The site on this acetate–CoA ligase family protein, from a Micrarchaeota archaeon, poses a problem of mixed chemistry. Its strands, helices and loops place nonpolar side chains among charged ones, so a binder must cover oily surface without stranding polar groups away from water. The binder here is a nanobody, and both chains are numbered sequentially. All structures and outcomes come from computation, and none has been measured in an experiment.

Target sequence: MLLGYEETKKLLHRHGIALAEGFYCKTVEEVLKKSKTLQGPWVLKVVGGGVLHKTEKKLIALDLYDFEHLYHAAQRLEKNVITCGLQGGECGFLLQKELKGVELIIGGKEDAVFGKTILFGSGGVMVELFKDFSTRVCPINAGDAREMIGETKSSVFFSKEGFRSRKASKEKIVELLLKTSRLLKKETQVKELDFNPVIADGRNAWVVDAKITVD

Starting nanobody: DVQLVESGGGLVQAGGSLRVSCAASGRSFRLNAMGWFRQAPGKEREFVAAIILWFGSTYYADSVKGRFTISRDSAKNTVYLQMNSLKPEDTAVYYCAAIRGGTNIKDFSEEYFAYWGQGTQVTVSS

Predicted complex (target, then binder):
């Protein structure tokens, strides 16, 4: 039902959706090796093996500024796979460059009444706690995407000056919404899609974490 | 642009069960949440339950937790309130209400709900 990392990467690539730079690694040794080719700071997370929302925080490490931080994080996550009751042989590590910017969310799902639908909102707890999101029926056009952005409080980050030194490119988010809408319409097997977070700065937008459920 | 129509109210004996429904029409795909309020005679309208339509998260007033369940039937664009173990103090007009997309809320105060149904009477006899 849930796509694996490599299948997700291929699907997003086919639709021109920018995924945060990273490597899938089976072992701690591989994590350390790949980190030499990926500029830090890093994020390290466990993927596969039945990782659940309730255990996700125990299976991610942020703010890894040097190899010592990375090594200790990898060891901690390896231990936590066991204490969370996961199958170690079915898990791996995702090593990613830690990106800075405005955190956003894009969602997609099949609705029995409306068909393919798309959501845009503030990332993290903002979207659920403050209900700060907008939705549309796919396919959307650029006007729809701009309306979706403008309907959220995150719109403050898309102004010329941004907000509190944080700025995001409206054009890159519009582009991402359009590509996501087309993915949802073209890939009829996709039932649910969750890009959380999407990280955007003044020049770029990246999907950092993607969960895609298919029939 | 959004219309909410309640149904399913009526008379029920204490300890009994009743399900009320709310059908949304119009631009309902732009709603962030739907929920229920109730107003007993001579009292202020109070929050009962809400569901966040995209995420499925549910919220309840303390007075109904464990007895009432809010749910959504996405096939019919309808939200339900299943009311079990009903008490005479549950007697009220029950209103369906909805939060417009882009509304930033801290709680489920009435002020955040942009759309309201006409209400359906629920009477619980002792």
């Amino acid at each position: 039902m849930l796509l694996g990392y490599e299948e997700t990467k291929k699907l997003l690539h086919r639709h021109g959706i920018a995924l945060a730079e990273g490597f899938y690694c089976k072992t701690v040794e591989e994590v350390l090796k790949k980190s030499k080719t990926l500029q830090g700071p890093w994020v390290l997370k466990v993927v596969g093996g039945g990782v659940l929302h309730k255990t996700e925080k125990k299976l991610i490490a942020l703010d890894l500024y040097d190899f010592e931080h990375l090594y200790h994080a990898a060891q901690r996550l390896e231990k936590n796979v066991i204490t969370c009751g996961l199958q170690g042989g079915e898990c791996g590590f995702l090593l990613q460059k830690e990106l800075k910017g405005v955190e956003l969310i894009i969602g997609g799902k099949e609705d029995a009444v409306f068909g393919k639908t798309i959501l845009f909102g503030s990332g993290g707890v903002m979207v659920e706690l403050f209900k700060d999101f907008s939705t549309r029926v796919c396919p959307i056009n650029a006007g729809d995407a701009r309306e979706m952005i403008g309907e959220t409080k995150s719109s403050v980050f898309f102004s010329k000056e941004g907000f509190r030194s944080r700025k995001a490119s409206k054009e890159k988010i519009v582009e991402l919404l359009l590509k996501t809408s087309r993915l949802l319409k073209k890939e009829t097997q996709v039932k649910e899609l969750d890009f959380n977070p999407v990280i955007a700065d003044g020049r770029n937008a990246w999907v950092v974490d993607a969960k895609i459920t298919v029939d | 642009d959004v219309q909410l129509v309640e149904s399913g109210g009526g008379l029920v004996q204490a300890g009994g069960s009743l399900r009320v429904s709310c059908a949304a029409s119009g631009r309902s795909f732009r709603l962030n949440a739907m929920g229920w309020f109730r107003q007993a005679p001579g009292k202020e309208r109070e929050f009962v339950a809400a569901i966040i339509l995209w995420f499925g998260s549910t919220y309840y007033a303390d007075s109904v937790k464990g007895r009432f369940t809010i749910s959504r039937d996405s096939a019919k664009n309808t939200v339900y309130l299943q009311m079990n173990s009903l008490k005479p103090e549950d007697t009220a007009v029950y209103y369906c209400a909805a939060i417009r997309g882009g509304t930033n809320i801290k709680d489920f105060s009435e002020e955040y709900f942009a759309y309201w149904g006409q209400g359906t009477q629920v009477t619980v006899s002792s």

## Step 1: Trp54Leu + Gly101Trp

With Trp54Leu + Gly101Trp, predicted binding is reduced, and the starting design stays. In CDR2, Trp54 lies across target strand residues including Gly107, Leu119 and Phe133, while Gly101 in CDR3 only grazes the target. The variant cannot be placed reliably, so lost aromatic surface and added bulk are both possible causes.

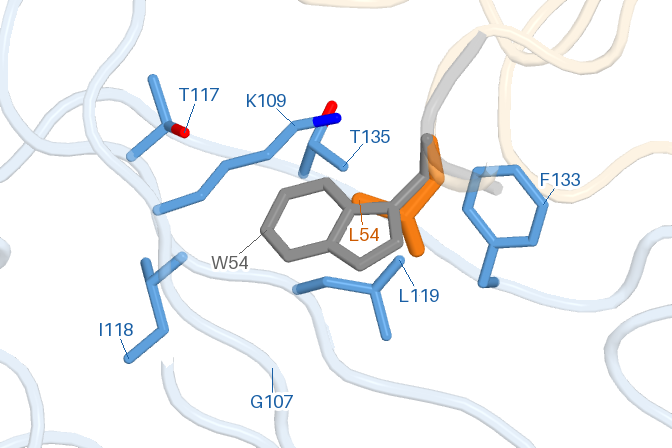
Trp54Leu overlaid on the earlier pose, with the old side chain gray, the new one orange and target residues, including Leu119 and Phe133, blue. Throughout, dashed lines are the polar contacts of just the one model drawn; the text counts only contacts that most of the models share.

## Step 2: Asn104Gln + Tyr112Glu

Asn104Gln + Tyr112Glu, both in CDR3, leave predicted binding essentially unchanged and are not kept. The longer amide retains target Lys153 but loses target Phe130, and two nearby backbone hydrogen bonds disappear. Position 112 makes no lasting contact in either form. The contacts do not explain why these losses cost so little.

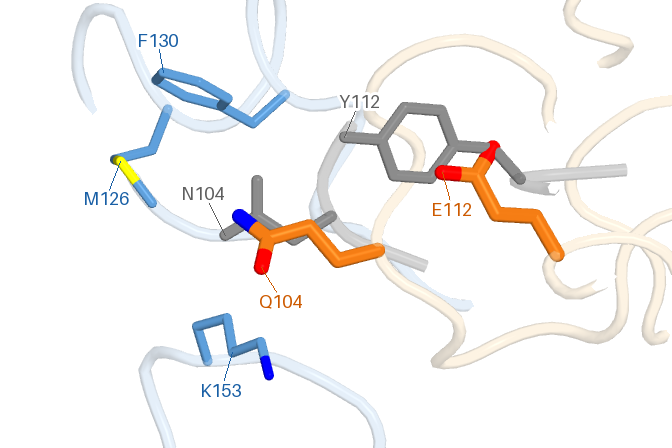
Asn104Gln + Tyr112Glu, with target Met126, Phe130 and Lys153.

## Step 3: Phe29Gln

Phe29Gln is predicted to bind more tightly and becomes the best design so far. This CDR1 residue still rests on target Phe114 and Val137 and keeps its backbone hydrogen bond to Thr135, but leaves Arg136. A polar amide may suit a partly exposed position, although no new contact accounts for the gain.

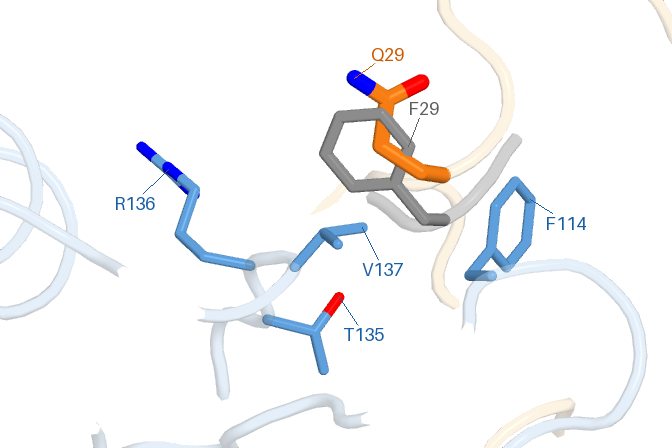
Phe29Gln beside target Phe114, Thr135, Arg136 and Val137.

## Step 4: Gly101Ala

Predicted affinity is much lower with Gly101Ala, so glycine stays. It only brushes target Phe133, and the alanine variant has no dependable pose. In this sequence background, the added methyl may disturb the conformation of CDR3.

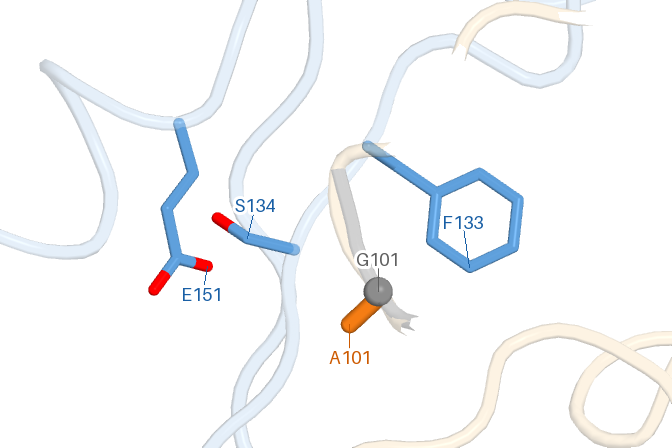
Gly101Ala overlaid on the earlier pose, near target Phe133, Ser134 and Glu151.

## Step 5: Thr103Ala

Thr103Ala is about equal by the score and is set aside. Threonine skims target Lys131, alanine skims both Phe130 and Lys131, and binder Asn77 picks up target Val113. The threonine hydroxyl thus appears to contribute little.

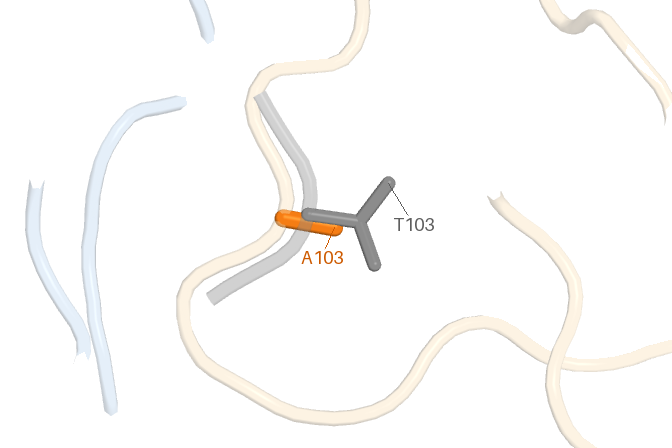
Thr103Ala in the binder's CDR3.

## Step 6: Ser28Asp

Ser28Asp is predicted to bind far more weakly and is dropped. The CDR1 serine has only glancing contact with target Phe114. A carboxylate may be costly beside that nonpolar ring, but the variant's placement is too uncertain to tell.

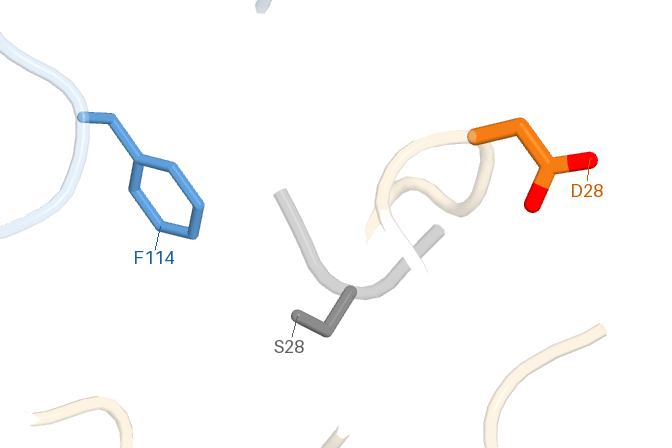
Ser28Asp overlaid on the earlier pose, beside target Phe114.

## Step 7: Phe55Trp + Asn104Leu

Phe55Trp + Asn104Leu improve predicted binding, and both are carried forward. Where Phe55 meets target Leu119 and Phe133, the larger indole also reaches the target's Ile105 and Val127. Leu104 keeps target Phe130 and Lys153 and adds Met126 and Asp132, while framework Asn77 gains target Val113. Both mutations plausibly bury more nonpolar surface, though their shares cannot be separated.

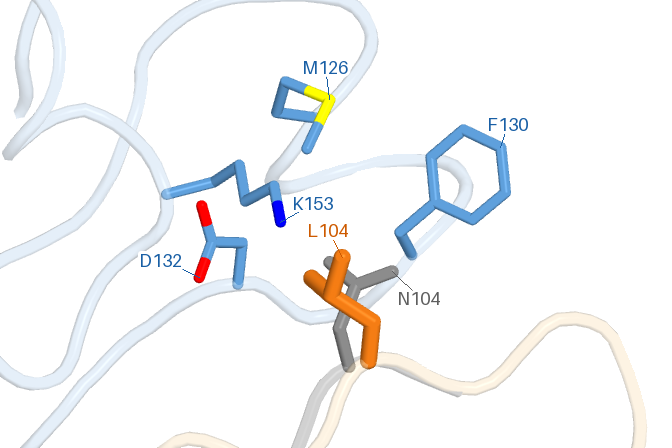
Asn104Leu among target Met126, Phe130, Asp132 and Lys153.

## Step 8: Gln29Tyr + Arg30Lys + Gly101Ala + Tyr112Asp

Gln29Tyr + Arg30Lys + Gly101Ala + Tyr112Asp is superior by the score and becomes the best design so far. Tyr29 restores packing on target Arg136. Lys30 remains near that like charge and lacks the former salt bridge to target Glu147, while Asp112 makes no stable contact.

Ala101 now sits against target Ser134 and Glu151, and the backbone of binder Gly102 gains hydrogen bonds to target Glu151 and Lys153. The same alanine is strongly unfavorable in step 4, so its effect seems to depend on the surrounding sequence. No single mutation can be credited.

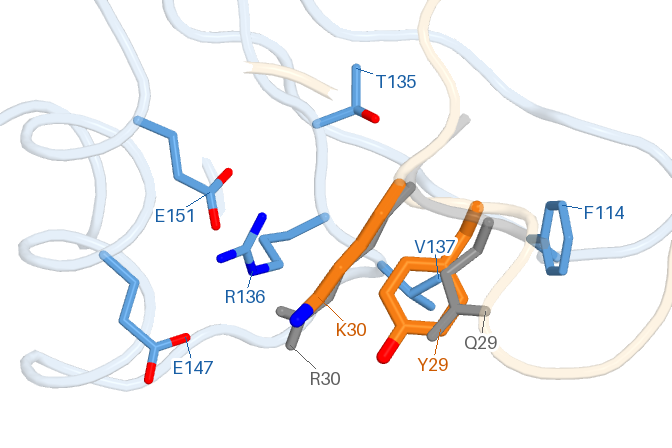
Gln29Tyr + Arg30Lys, with target residues including Phe114, Arg136 and Glu147.

## Step 9: Lys30Tyr + Ile105Trp

Lys30Tyr + Ile105Trp sharply lower predicted affinity, and neither is retained. Tyr30 still contacts target Arg136, without the charge repulsion. Binder Trp105 still touches target Lys131 but loses the backbone hydrogen bond to Phe130. Binder Trp54, Gly102 and Lys106 also lose contacts, suggesting that the added bulk unsettles the wider interface.

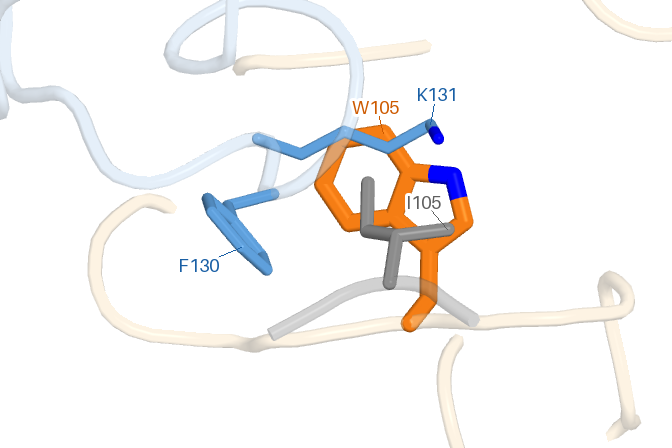
Binder Ile105Trp beside target Phe130 and Lys131.

## Step 10: Trp54Val

Trp54Val is far inferior by the score, so tryptophan stays. Its broad ring covers target strands around Gly107, Gly108 and Leu119, and its backbone bonds to Lys109. The variant yields no trustworthy pose. As with leucine in step 1, a smaller aliphatic group probably cannot fill the space over those glycines.

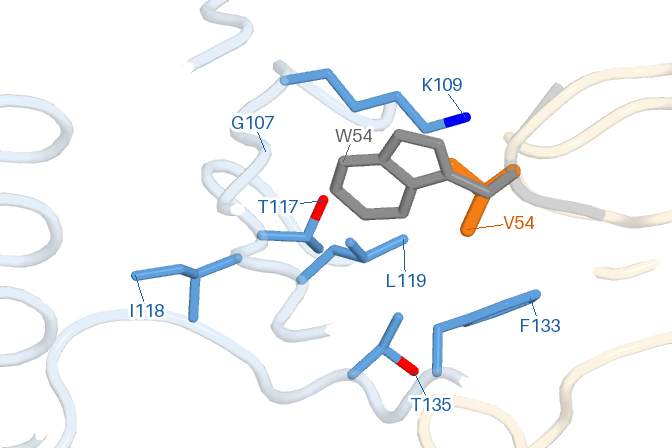
Trp54Val overlaid on the earlier pose, with target residues including Gly107, Lys109 and Leu119.

## Step 11: Gly56Glu + Thr103Val

Predicted affinity is higher with Gly56Glu + Thr103Val, and both are adopted. Position 56 in CDR2 has no persistent contact before or after, and Val103, like threonine, merely grazes target Phe130 and Lys131. Binder Gly102 even loses its bond to target Lys153, so the contacts leave this gain unexplained.

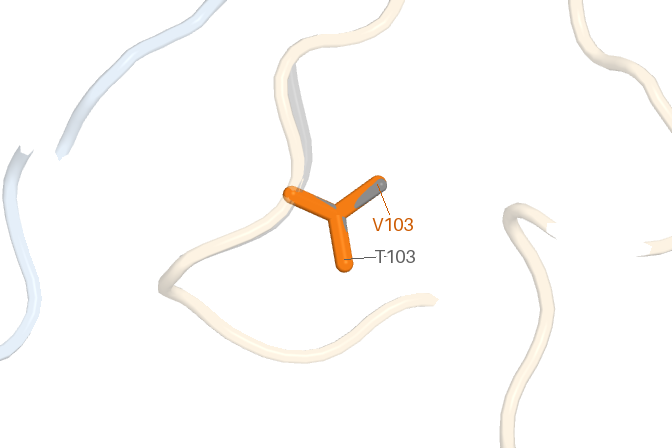
Thr103Val in the binder's CDR3.

## Step 12: Ala101Ser + Leu104Val

Ala101Ser + Leu104Val reduce predicted binding and are discarded. Serine keeps target Ser134 and hydrogen-bonds to Glu151, but binder Gly102 loses its backbone bond to that glutamate. The shorter valine no longer reaches target Met126 or Asp132. Either loss could outweigh the new bond.

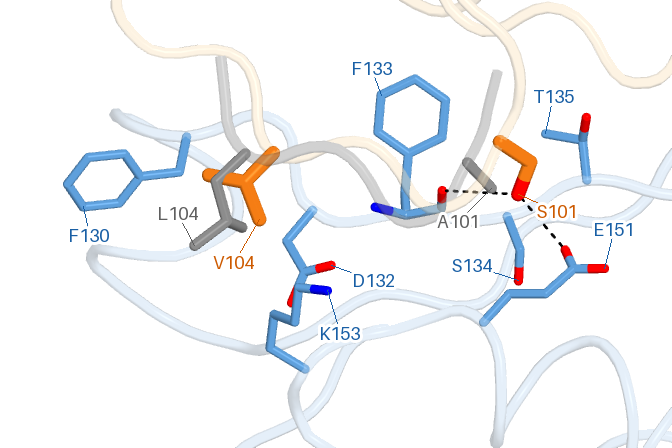
Ala101Ser + Leu104Val, with target residues including Phe130, Ser134, Glu151 and Lys153.

## Step 13: Ile52Asp + Leu104Ser

The Ile52Asp + Leu104Ser variant is predicted to bind much more weakly and is not kept. Asp52 in CDR2 retains target Lys131 but loses Phe133. Ser104 gives up leucine's packing for a faint touch on target Phe130, and binder Asn77 leaves target Val113. Small polar groups appear to be poor partners for these aromatic surfaces.

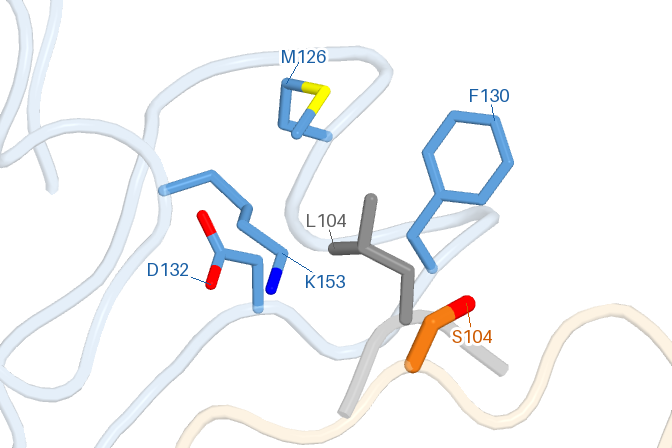
Leu104Ser with target Met126, Phe130, Asp132 and Lys153.

## Step 14: Tyr29Met + Tyr59Leu

Tyr29Met + Tyr59Leu greatly reduce predicted binding, so both tyrosines stay. Met29 scarcely reaches target Phe114 and loses Arg136, Val137 and the backbone bond to Thr135. Leu59 in CDR2 lacks tyrosine's hydrogen bond to target Lys131, and binder Trp55 parts from target Ile105. Either mutation may be responsible.

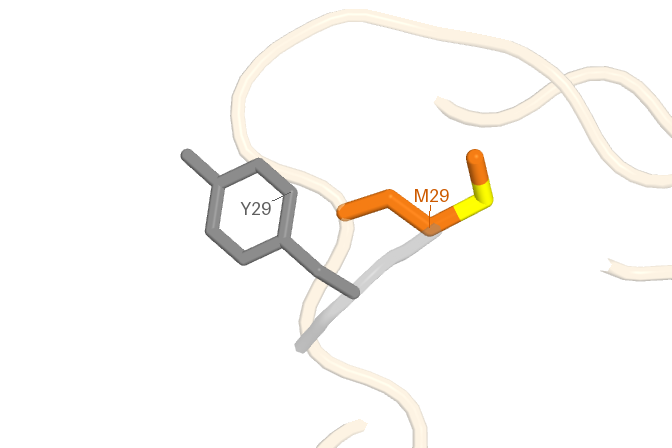
Tyr29Met, with the earlier binder overlaid on the new pose.

## The resulting design

The best design overall comes from step 11 and is far superior to the start by the score, with a confidently modelled interface. It carries Phe29Tyr + Arg30Lys + Phe55Trp + Gly56Glu + Gly101Ala + Thr103Val + Asn104Leu + Tyr112Asp.

Final sequence: DVQLVESGGGLVQAGGSLRVSCAASGRSYKLNAMGWFRQAPGKEREFVAAIILWWESTYYADSVKGRFTISRDSAKNTVYLQMNSLKPEDTAVYYCAAIRAGVLIKDFSEEDFAYWGQGTQVTVSS

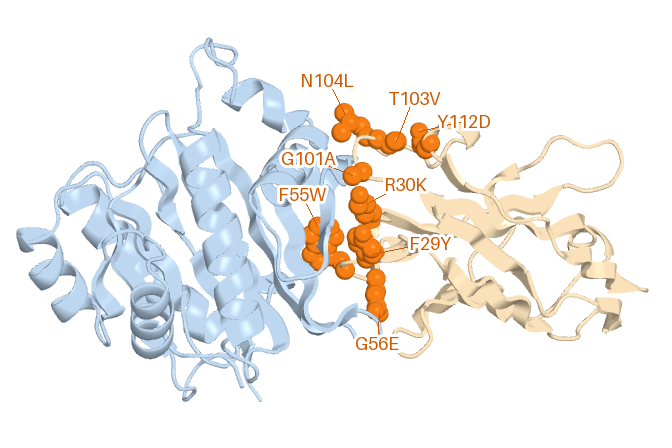
The final complex, with the target pale blue, the binder pale orange and side chains that differ from the start as orange spheres.

The predictions favor a nonpolar center: tryptophans at binder positions 54 and 55 and isoleucine at 52 over the target strands around Leu119 and Phe133, with leucine at 104 reaching the helix bearing Met126 and Phe130. Of these, only position 54 is tested alone. Around this center, they favor tyrosine or glutamine at 29, holding the backbone bond to target Thr135, and tyrosine at 59, bonding to target Lys131. In CDR3, they favor a small residue at 101, with alanine depending on context, and backbone bonds from positions 102 and 105 to target Glu151 and Phe130.

The changes to avoid, by these predictions, are shrinking Trp54 and placing aspartate at 28. On the weaker evidence of paired mutations, the same applies to small polar groups at 52 and 104, methionine at 29, and tryptophan at 101 or 105.